How does a binder grip a surface of two chemistries? On this antibiotic biosynthesis monooxygenase from Terriglobales, the site mixes greasy side chains with charged and polar ones across helices and strands. Covering the first kind pays, while burying the second without a partner costs energy. Our binder is a nanobody, and both chains are numbered sequentially rather than by an antibody scheme.

Target: MDHAVVLDVHMEAVPGRELELEKALLALVAPTREEPGCLTYLLHRNQEHSGRFLFYEKFRDQAALEAHLATSHFQKFAALRAAGNDPVAVVTVTKWNVVE

Starting nanobody: QVQLQESGGGLVQAGGSLRLSCAASGSISNIIILTWYRQAPGKQREWVATMFGGGKTEYASSVEGRFTLSRDNAKNTVYLQMNSLKPEDTAVYYCNLQEYYGLYWGQGTQVTVSS

Modelled complex:
Amino acid sequence: MDHAVVLDVHMEAVPGRELELEKALLALVAPTREEPGCLTYLLHRNQEHSGRFLFYEKFRDQAALEAHLATSHFQKFAALRAAGNDPVAVVTVTKWNVVE
Amino acid sequence: QVQLQESGGGLVQAGGSLRLSCAASGSISNIIILTWYRQAPGKQREWVATMFGGGKTEYASSVEGRFTLSRDNAKNTVYLQMNSLKPEDTAVYYCNLQEYYGLYWGQGTQVTVSS
Repeated sequence: MDHAVVLDVHMEAVPGRELELEKALLALVAPTREEPGCLTYLLHRNQEHSGRFLFYEKFRDQAALEAHLATSHFQKFAALRAAGNDPVAVVTVTKWNVVE
Repeated sequence: QVQLQESGGGLVQAGGSLRLSCAASGSISNIIILTWYRQAPGKQREWVATMFGGGKTEYASSVEGRFTLSRDNAKNTVYLQMNSLKPEDTAVYYCNLQEYYGLYWGQGTQVTVSS
């Protein structure tokens, strides 16, 4: 059966840091899509709130998601957030099962 | 919501050992990256060591060979074994847990190494 990990990730920038966050998120896109276990990785900006973003993500399985978190490109994003001045104000992660 | 609690800090003589614990409470997925940072007075926070979800570990060059990460999945706890401690290891040690894109910090535990 399908072991895929399907996520949506809603992020909201700290006010005034919307472009900084968008740049950081965009830097994840191409390298993540090159990961063997990444099936889908789509970045969206909200039409009415320029500081709100959505990733739709699909990884082959749990191990693929863990490999993604260990990549240099993801760790660079994590380090940006860990430096004591995180540009992300809100993050919500939702997991999905495929129905059809 | 995840809450992190560091423990195991204290005062120790140079050459001694301490084991720090970072225990997570609340619901945690199996996808956990845990990083130890430290901050000495008047200095920027510096990376110490990282444990990735698959068990791979990485260490800052200043601590490699002396510090060892380990993990107890049943207790949702990561340990930092610190051997051969030096006065320059004196700092507040923080654990940082990454679950997916969620980022959680503990309050820190003080480690003081006397010469």

Every structure and binding outcome here is computed, and none is measured. Each step mutates the incumbent, the best design so far, and is compared with it. The starting nanobody cannot be placed on the target with confidence.

With N to L at position 30 and I to M at position 33, both in CDR1, does the nanobody bind more tightly? Prediction: no, binding is weaker. One mutation removes a polar amide and the other swaps a branched side chain for a flexible one, but no reliable contacts explain the loss.

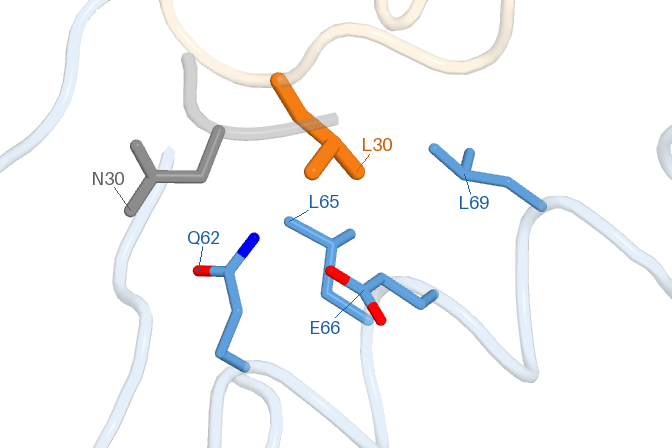
N to L at position 30 near target L65, E66 and L69, with the old side chain gray, the new one orange and the target's residues blue. Only one of the repeated predictions is pictured each time, with dashes for its possible hydrogen bonds; the description keeps to bonds found in a majority of the models.

Do F to H at position 52 in CDR2 and L to E at position 103 in CDR3 strengthen binding? Prediction: no, it appears weaker. Both make greasy positions more polar, and the pose stays uncertain.

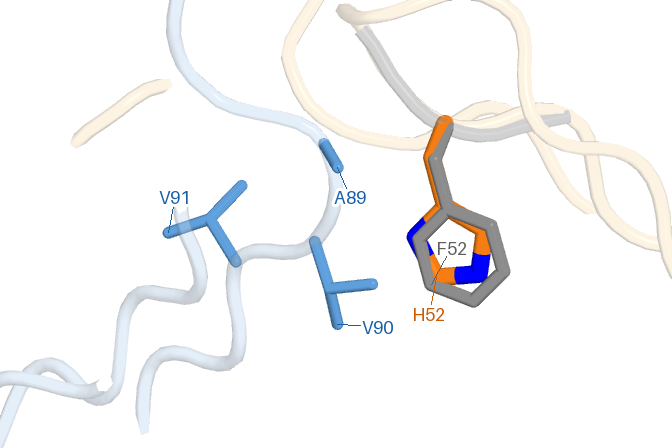
F to H at position 52, with target A89, V90 and V91.

After Y to D at position 101 in CDR3, how well does it bind? Prediction: probably less well. A small acid replaces a broad ring. Lost aromatic surface or added charge could be responsible, though there is no dependable pose to check.

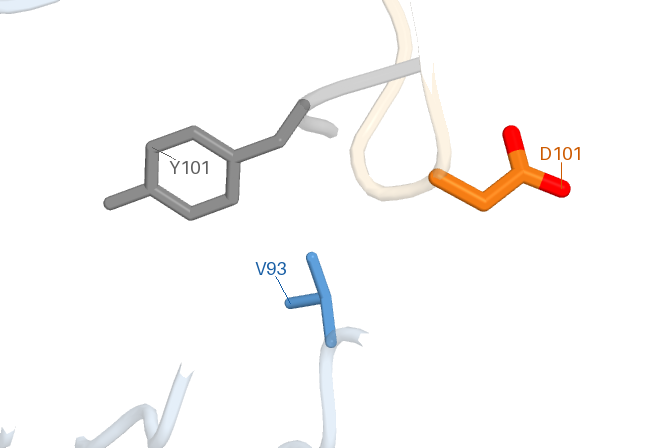
Y to D at position 101, with target V93.

Stronger or weaker, with Y to H at position 101 and L to N at position 103? Prediction: weaker. Histidine keeps a ring, but CDR3 becomes more polar at both positions, and the binder remains unplaced.

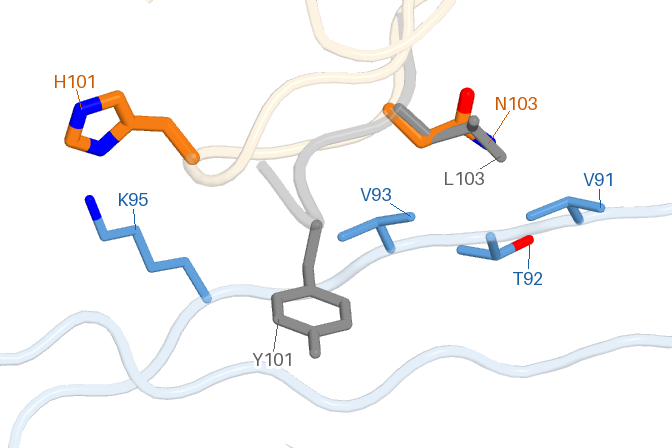
Y to H at position 101 and L to N at 103, with target V91, V93 and K95.

Do I to E at position 33 and Y to A at position 101 tighten binding? Prediction: no, they loosen it. CDR1 gains a charge while CDR3 loses a ring, and we cannot separate their effects.

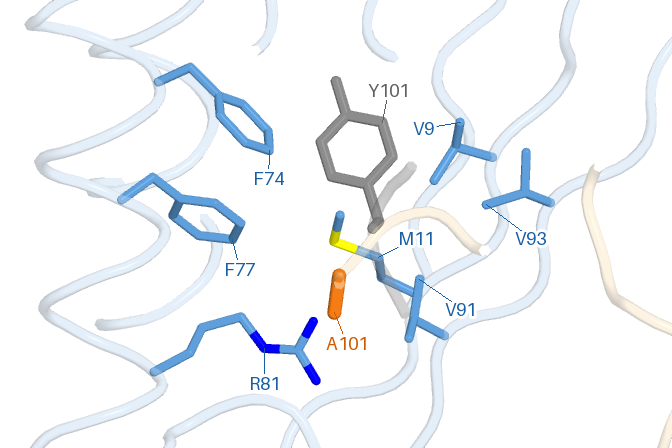
Y to A at position 101, with target V9, M11, F74 and V93.

Is N to F at position 30 expected to strengthen binding? Prediction: no, it appears comparable. An added ring in CDR1 is not enough to settle the pose.

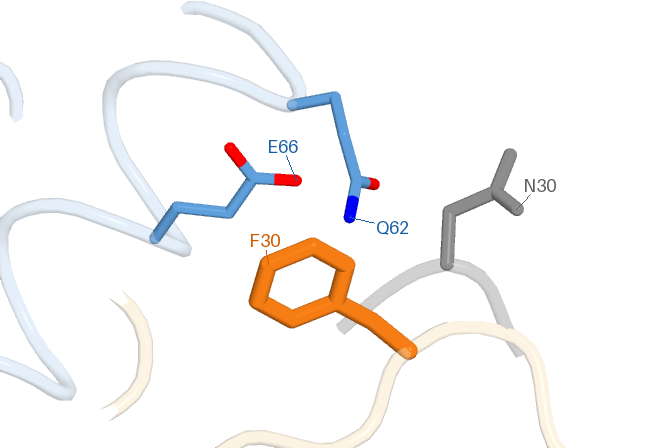
N to F at position 30, with target Q62 and E66.

How does the binder fare after F to D at position 52 and Y to S at position 101? Prediction: it probably binds less well. Aromatic rings give way to small polar groups, again without trustworthy contacts to inspect.

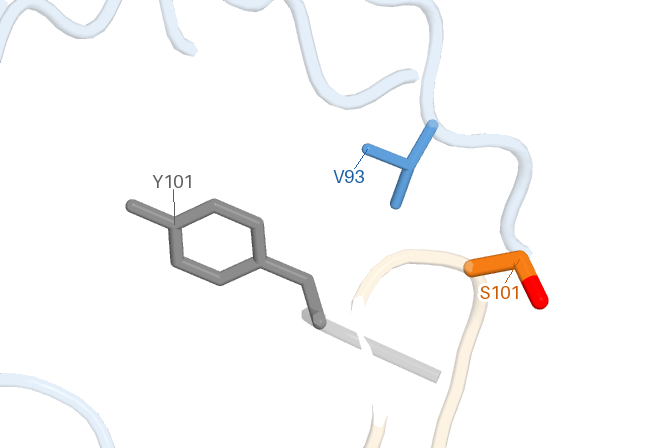
Y to S at position 101, with target V93.

Is binding stronger or weaker with Y to R at position 100 and Y to F at position 101? Prediction: weaker. This CDR3 pair trades one ring for a positive charge and strips the hydroxyl from the other. The pose is too uncertain to say which matters.

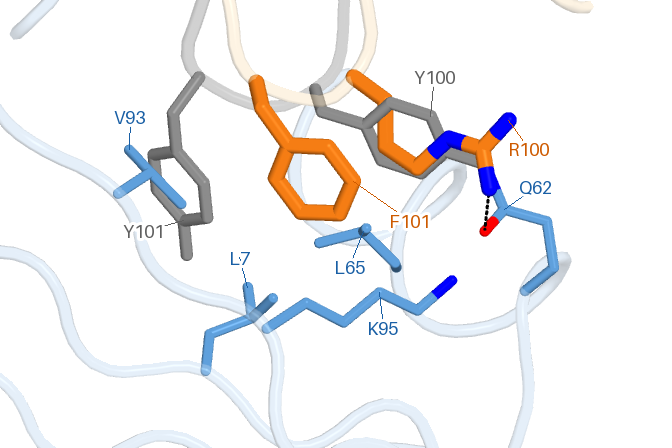
Y to R at position 100 and Y to F at 101, with target L7, L65, V93 and K95.

Do F to Y at position 52 and Q to I at position 98 give a tighter complex? Prediction: no, binding is essentially unchanged. A hydroxyl in CDR2 and a greasier CDR3 leave the pose unresolved, so the starting design is still the incumbent.

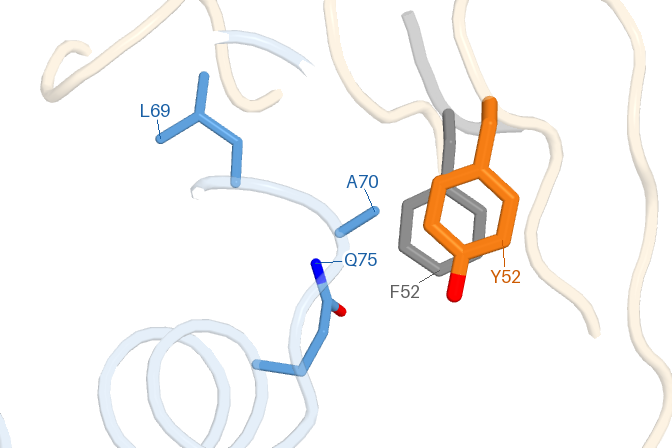
F to Y at position 52, with target L69, A70 and Q75.

Do Q to I at position 98 and G to H at position 102 strengthen binding? Prediction: yes, it appears stronger. A credible pose emerges, with the binder's I98 against target F74 on a helix and its H102 against target V91 on a strand. Both supply surface suited to nonpolar partners, and replacing glycine may also stiffen CDR3. The isoleucine brought no gain in the previous pairing, which hints that histidine matters, but neither is tested alone. Both carry forward in the new incumbent.

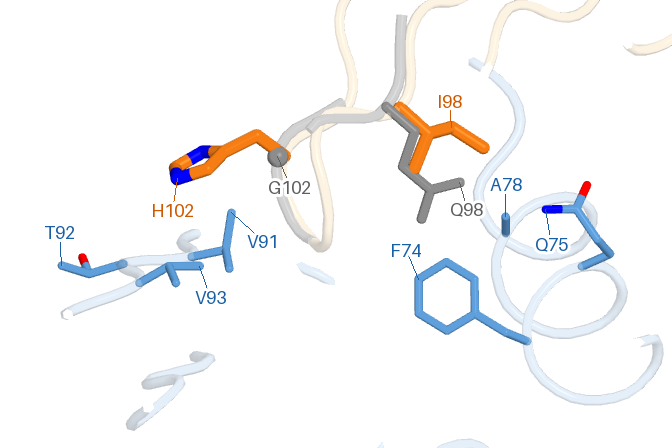
Q to I at position 98 and G to H at 102, with target F74, A78 and V91.

After Y to R at position 100 and Y to S at position 101, how well does it bind? Prediction: probably less well. In the incumbent, the binder's Y100 lies against target residues including L65, L69 and V93, while its Y101 meets V9, M11 and F74, among others. Both hydrogen-bond to target E57. The variant has no reliable pose, plausibly because neither replacement covers this greasy patch as a ring does.

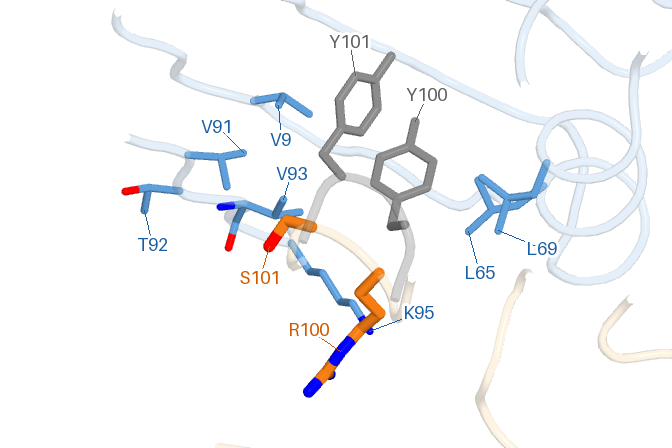
Y to R at position 100 and Y to S at 101, overlaid on the earlier pose with target V9, L65, L69 and V93.

Stronger or weaker, with F to Y at position 52 alone? Prediction: neither, about equal. The binder's phenylalanine touches target A70 and Q75, and tyrosine keeps only Q75. The hydroxyl earns nothing apparent, so F52 stays.

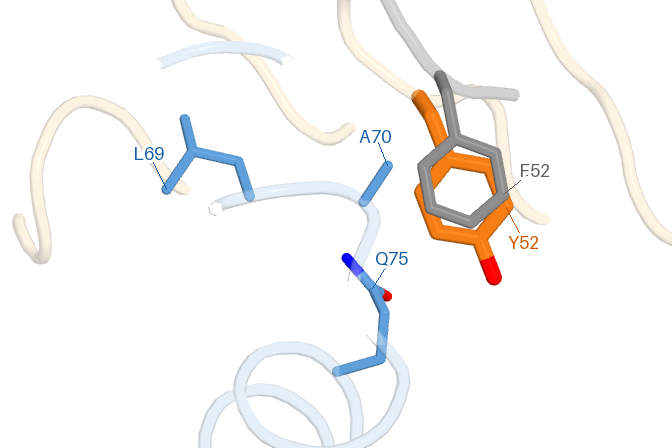
F to Y at position 52, with target L69, A70 and Q75.

With N to I at position 30 and G to L at position 53, does it bind more tightly? Prediction: yes, much more tightly. The binder's N30 only grazes target E66, whereas I30 rests on E66 and L69. In CDR2, G53 has no steady contact, whereas L53 covers target A70.

The pose shifts too. The binder's I32 gains packing on target L69 and F74 and a backbone hydrogen bond to Q75, while its I31, I33 and F52 leave target L65, L69 and A70, respectively. The added aliphatic bulk seems to reseat the loops against the helical surface. The pair shares the credit and joins the incumbent.

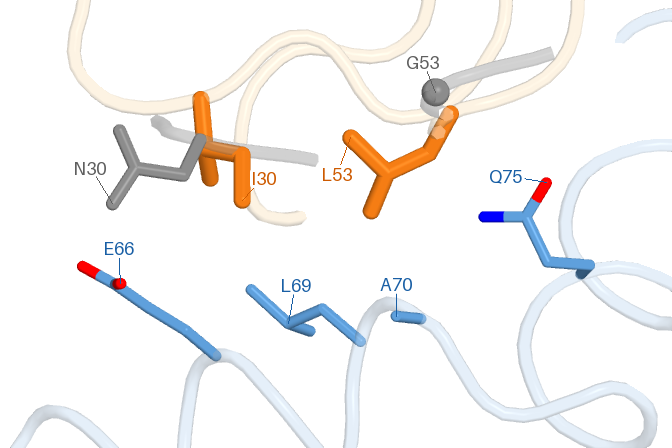
N to I at position 30 and G to L at 53, with target E66, L69, A70 and Q75.

In this new setting, does F to Y at position 52 strengthen binding? Prediction: no, it appears comparable. Either ring leans on target Q75, suggesting that the hydroxyl adds little here. The incumbent stands.

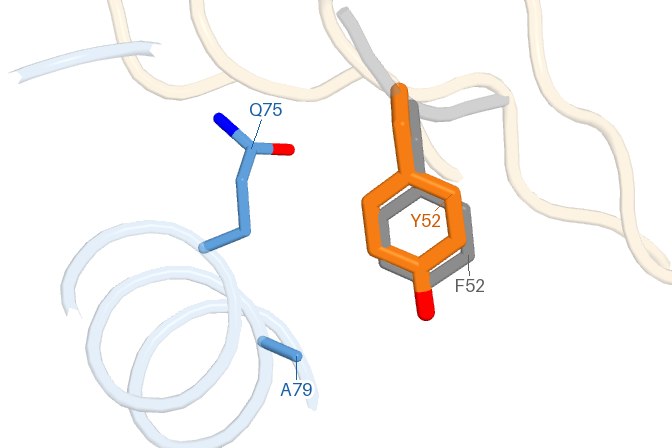
F to Y at position 52, with target Q75 and A79.

What happens to binding after I to V at position 30 and L to A at position 53? Prediction: it is probably far weaker. The binder's V30 loses target L69 and merely brushes E66, while its A53 hardly reaches E66 or A70. Farther away, its N96 and I98 lose their hold on target A82 and R81. Both replacements are still nonpolar, so reach seems to matter as well as greasiness.

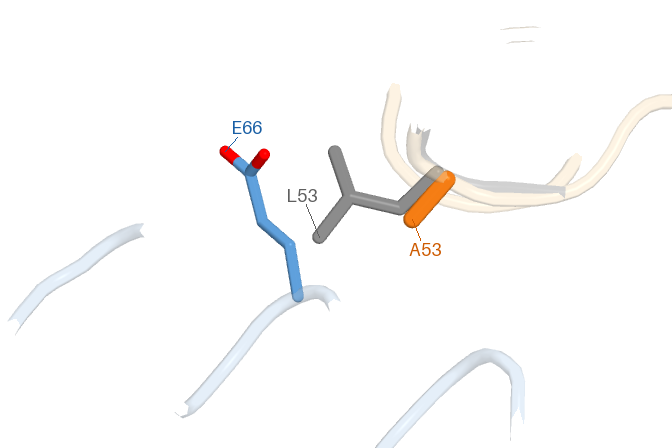
L to A at position 53, with target E66.

Stronger or weaker, with I to L at position 33 and L to I at position 103? Prediction: much weaker. Binder position 33 still meets target A78 and A79, but position 103 keeps A82 and loses D86. The binder's I98 also leaves target R81, and its Y101 trades target L69 for M11. These modest changes do not fully explain so large a drop. Since the mutations only move a branch point, shape is the likely issue.

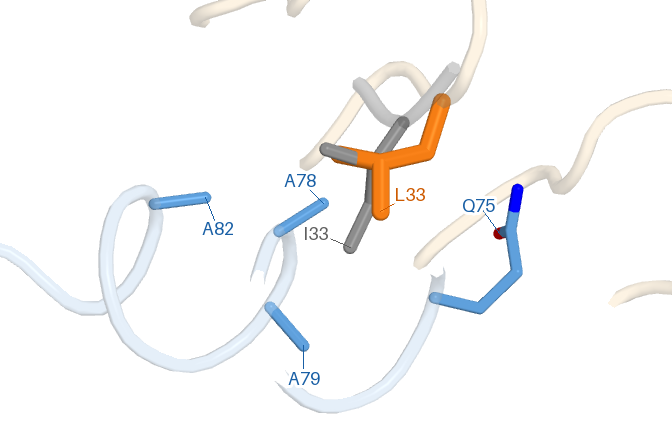
I to L at position 33, with target A78, A79 and A82.

Do Y to E at position 100 and L to N at position 103 tighten binding? Prediction: no, it is far weaker. In the incumbent, the binder's Y100 covers target L65, L69 and V93, and its L103 lies against A82 and D86. The variant can no longer be placed reliably. Burying a carboxylate among leucines and valine is likely costly, though the lost leucine may contribute too.

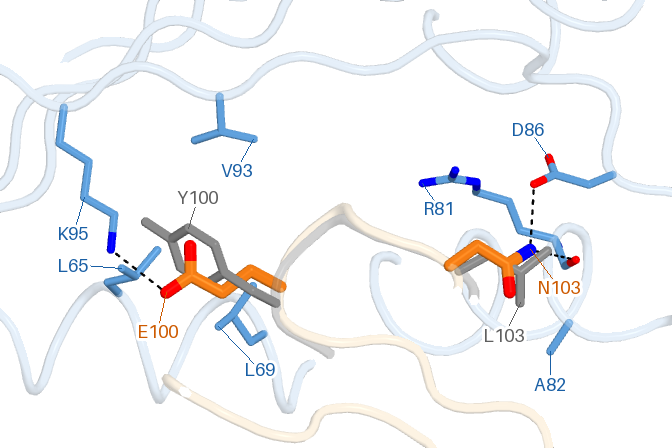
Y to E at position 100 and L to N at 103, with target L65, L69, A82, D86 and V93.

Is Y to F at position 100 expected to strengthen binding? Prediction: yes, it appears stronger. The ring keeps target L65, L69 and V93 and adds K95. Elsewhere, the binder's L53 gains a backbone hydrogen bond to target Q75, and its Y101 exchanges target L69 for M11. The incumbent's Y100 no longer shows its earlier hydrogen bond to target E57, so removing the hydroxyl may spare the cost of burying an unpaired polar group. F100 is kept.

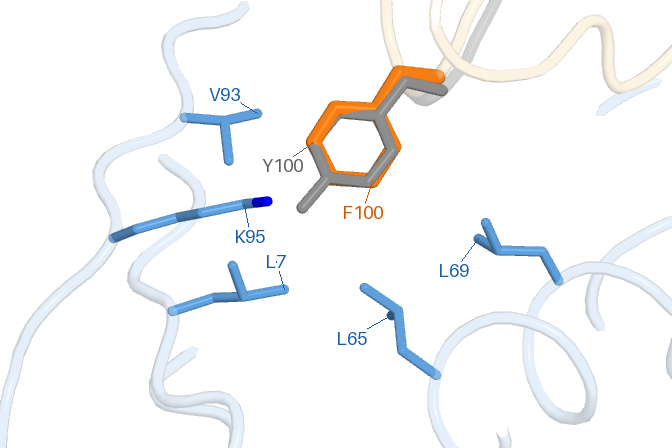
Y to F at position 100, with target L65, L69, V93 and K95.

After I to Y at position 33 and F to Y at position 52, how well does it bind? Prediction: probably less well. The binder's Y33 adds target A82 to A78 and A79, and its I30 picks up E66, but Y52 scarcely meets Q75. Hydrogen bonds from the binder's Y37 to target A83 and from L53 to Q75 disappear, as does I98's contact with R81. Tyrosine at 52 is neutral in earlier settings, so suspicion falls on the bulky ring at 33, without proof.

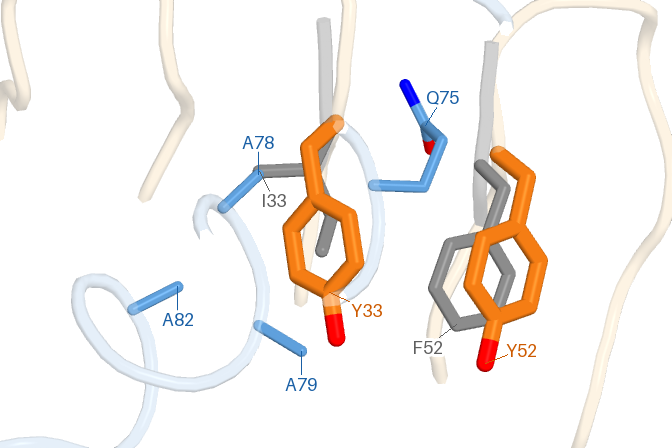
I to Y at position 33 and F to Y at 52, with target Q75, A78, A79 and A82.

The best design overall carries N to I at position 30, G to L at 53, Q to I at 98, Y to F at 100 and G to H at 102. It has a confidently modelled interface and is predicted to bind far better than the start.

Final nanobody: QVQLQESGGGLVQAGGSLRLSCAASGSISIIIILTWYRQAPGKQREWVATMFLGGKTEYASSVEGRFTLSRDNAKNTVYLQMNSLKPEDTAVYYCNLIEFYHLYWGQGTQVTVSS

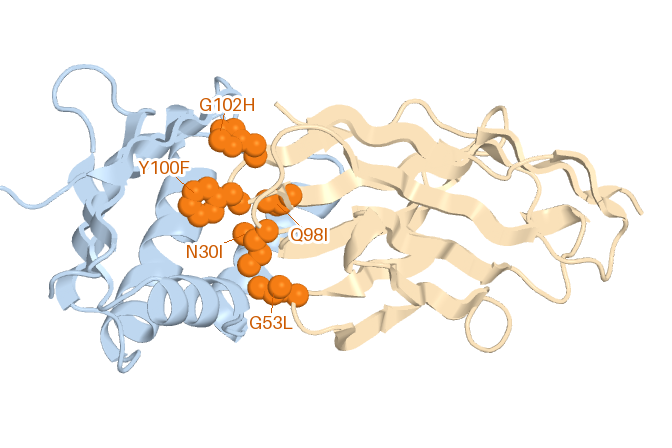
The final complex, with the target pale blue, the binder pale orange and the side chains that differ from the start as orange spheres.

So what does this target want? The predictions favor a pair of rings in CDR3, where helices and strands meet. The binder's F100 covers target L65, L69 and V93. Its Y101 contacts V9, M11, F74 and V93, with a hydrogen bond to E57 and a backbone one to R81. Around them, binder I98 meets target A78 and R81, H102 packs against V91 and hydrogen-bonds to its backbone, and L103 rests on A82 and D86.

Along the helices, the predictions favor aliphatic side chains with the right reach and shape: binder I30, I32 and L53 around target L69, A70 and F74, and binder I33 over A78 and A79. Binder position 52 accepts F or Y beside target Q75. The binder's unmutated N96 and framework Y37 add hydrogen bonds to the target backbone at A82 and, for Y37, A83.

The predictions disfavor charge at binder position 100, small or charged replacements at 101, polar residues at 103, shortening 30 and 53 together, and swapping isoleucine and leucine at 33 and 103. Most of these warnings come from paired mutations, so they are firmer for the combinations than for any single position.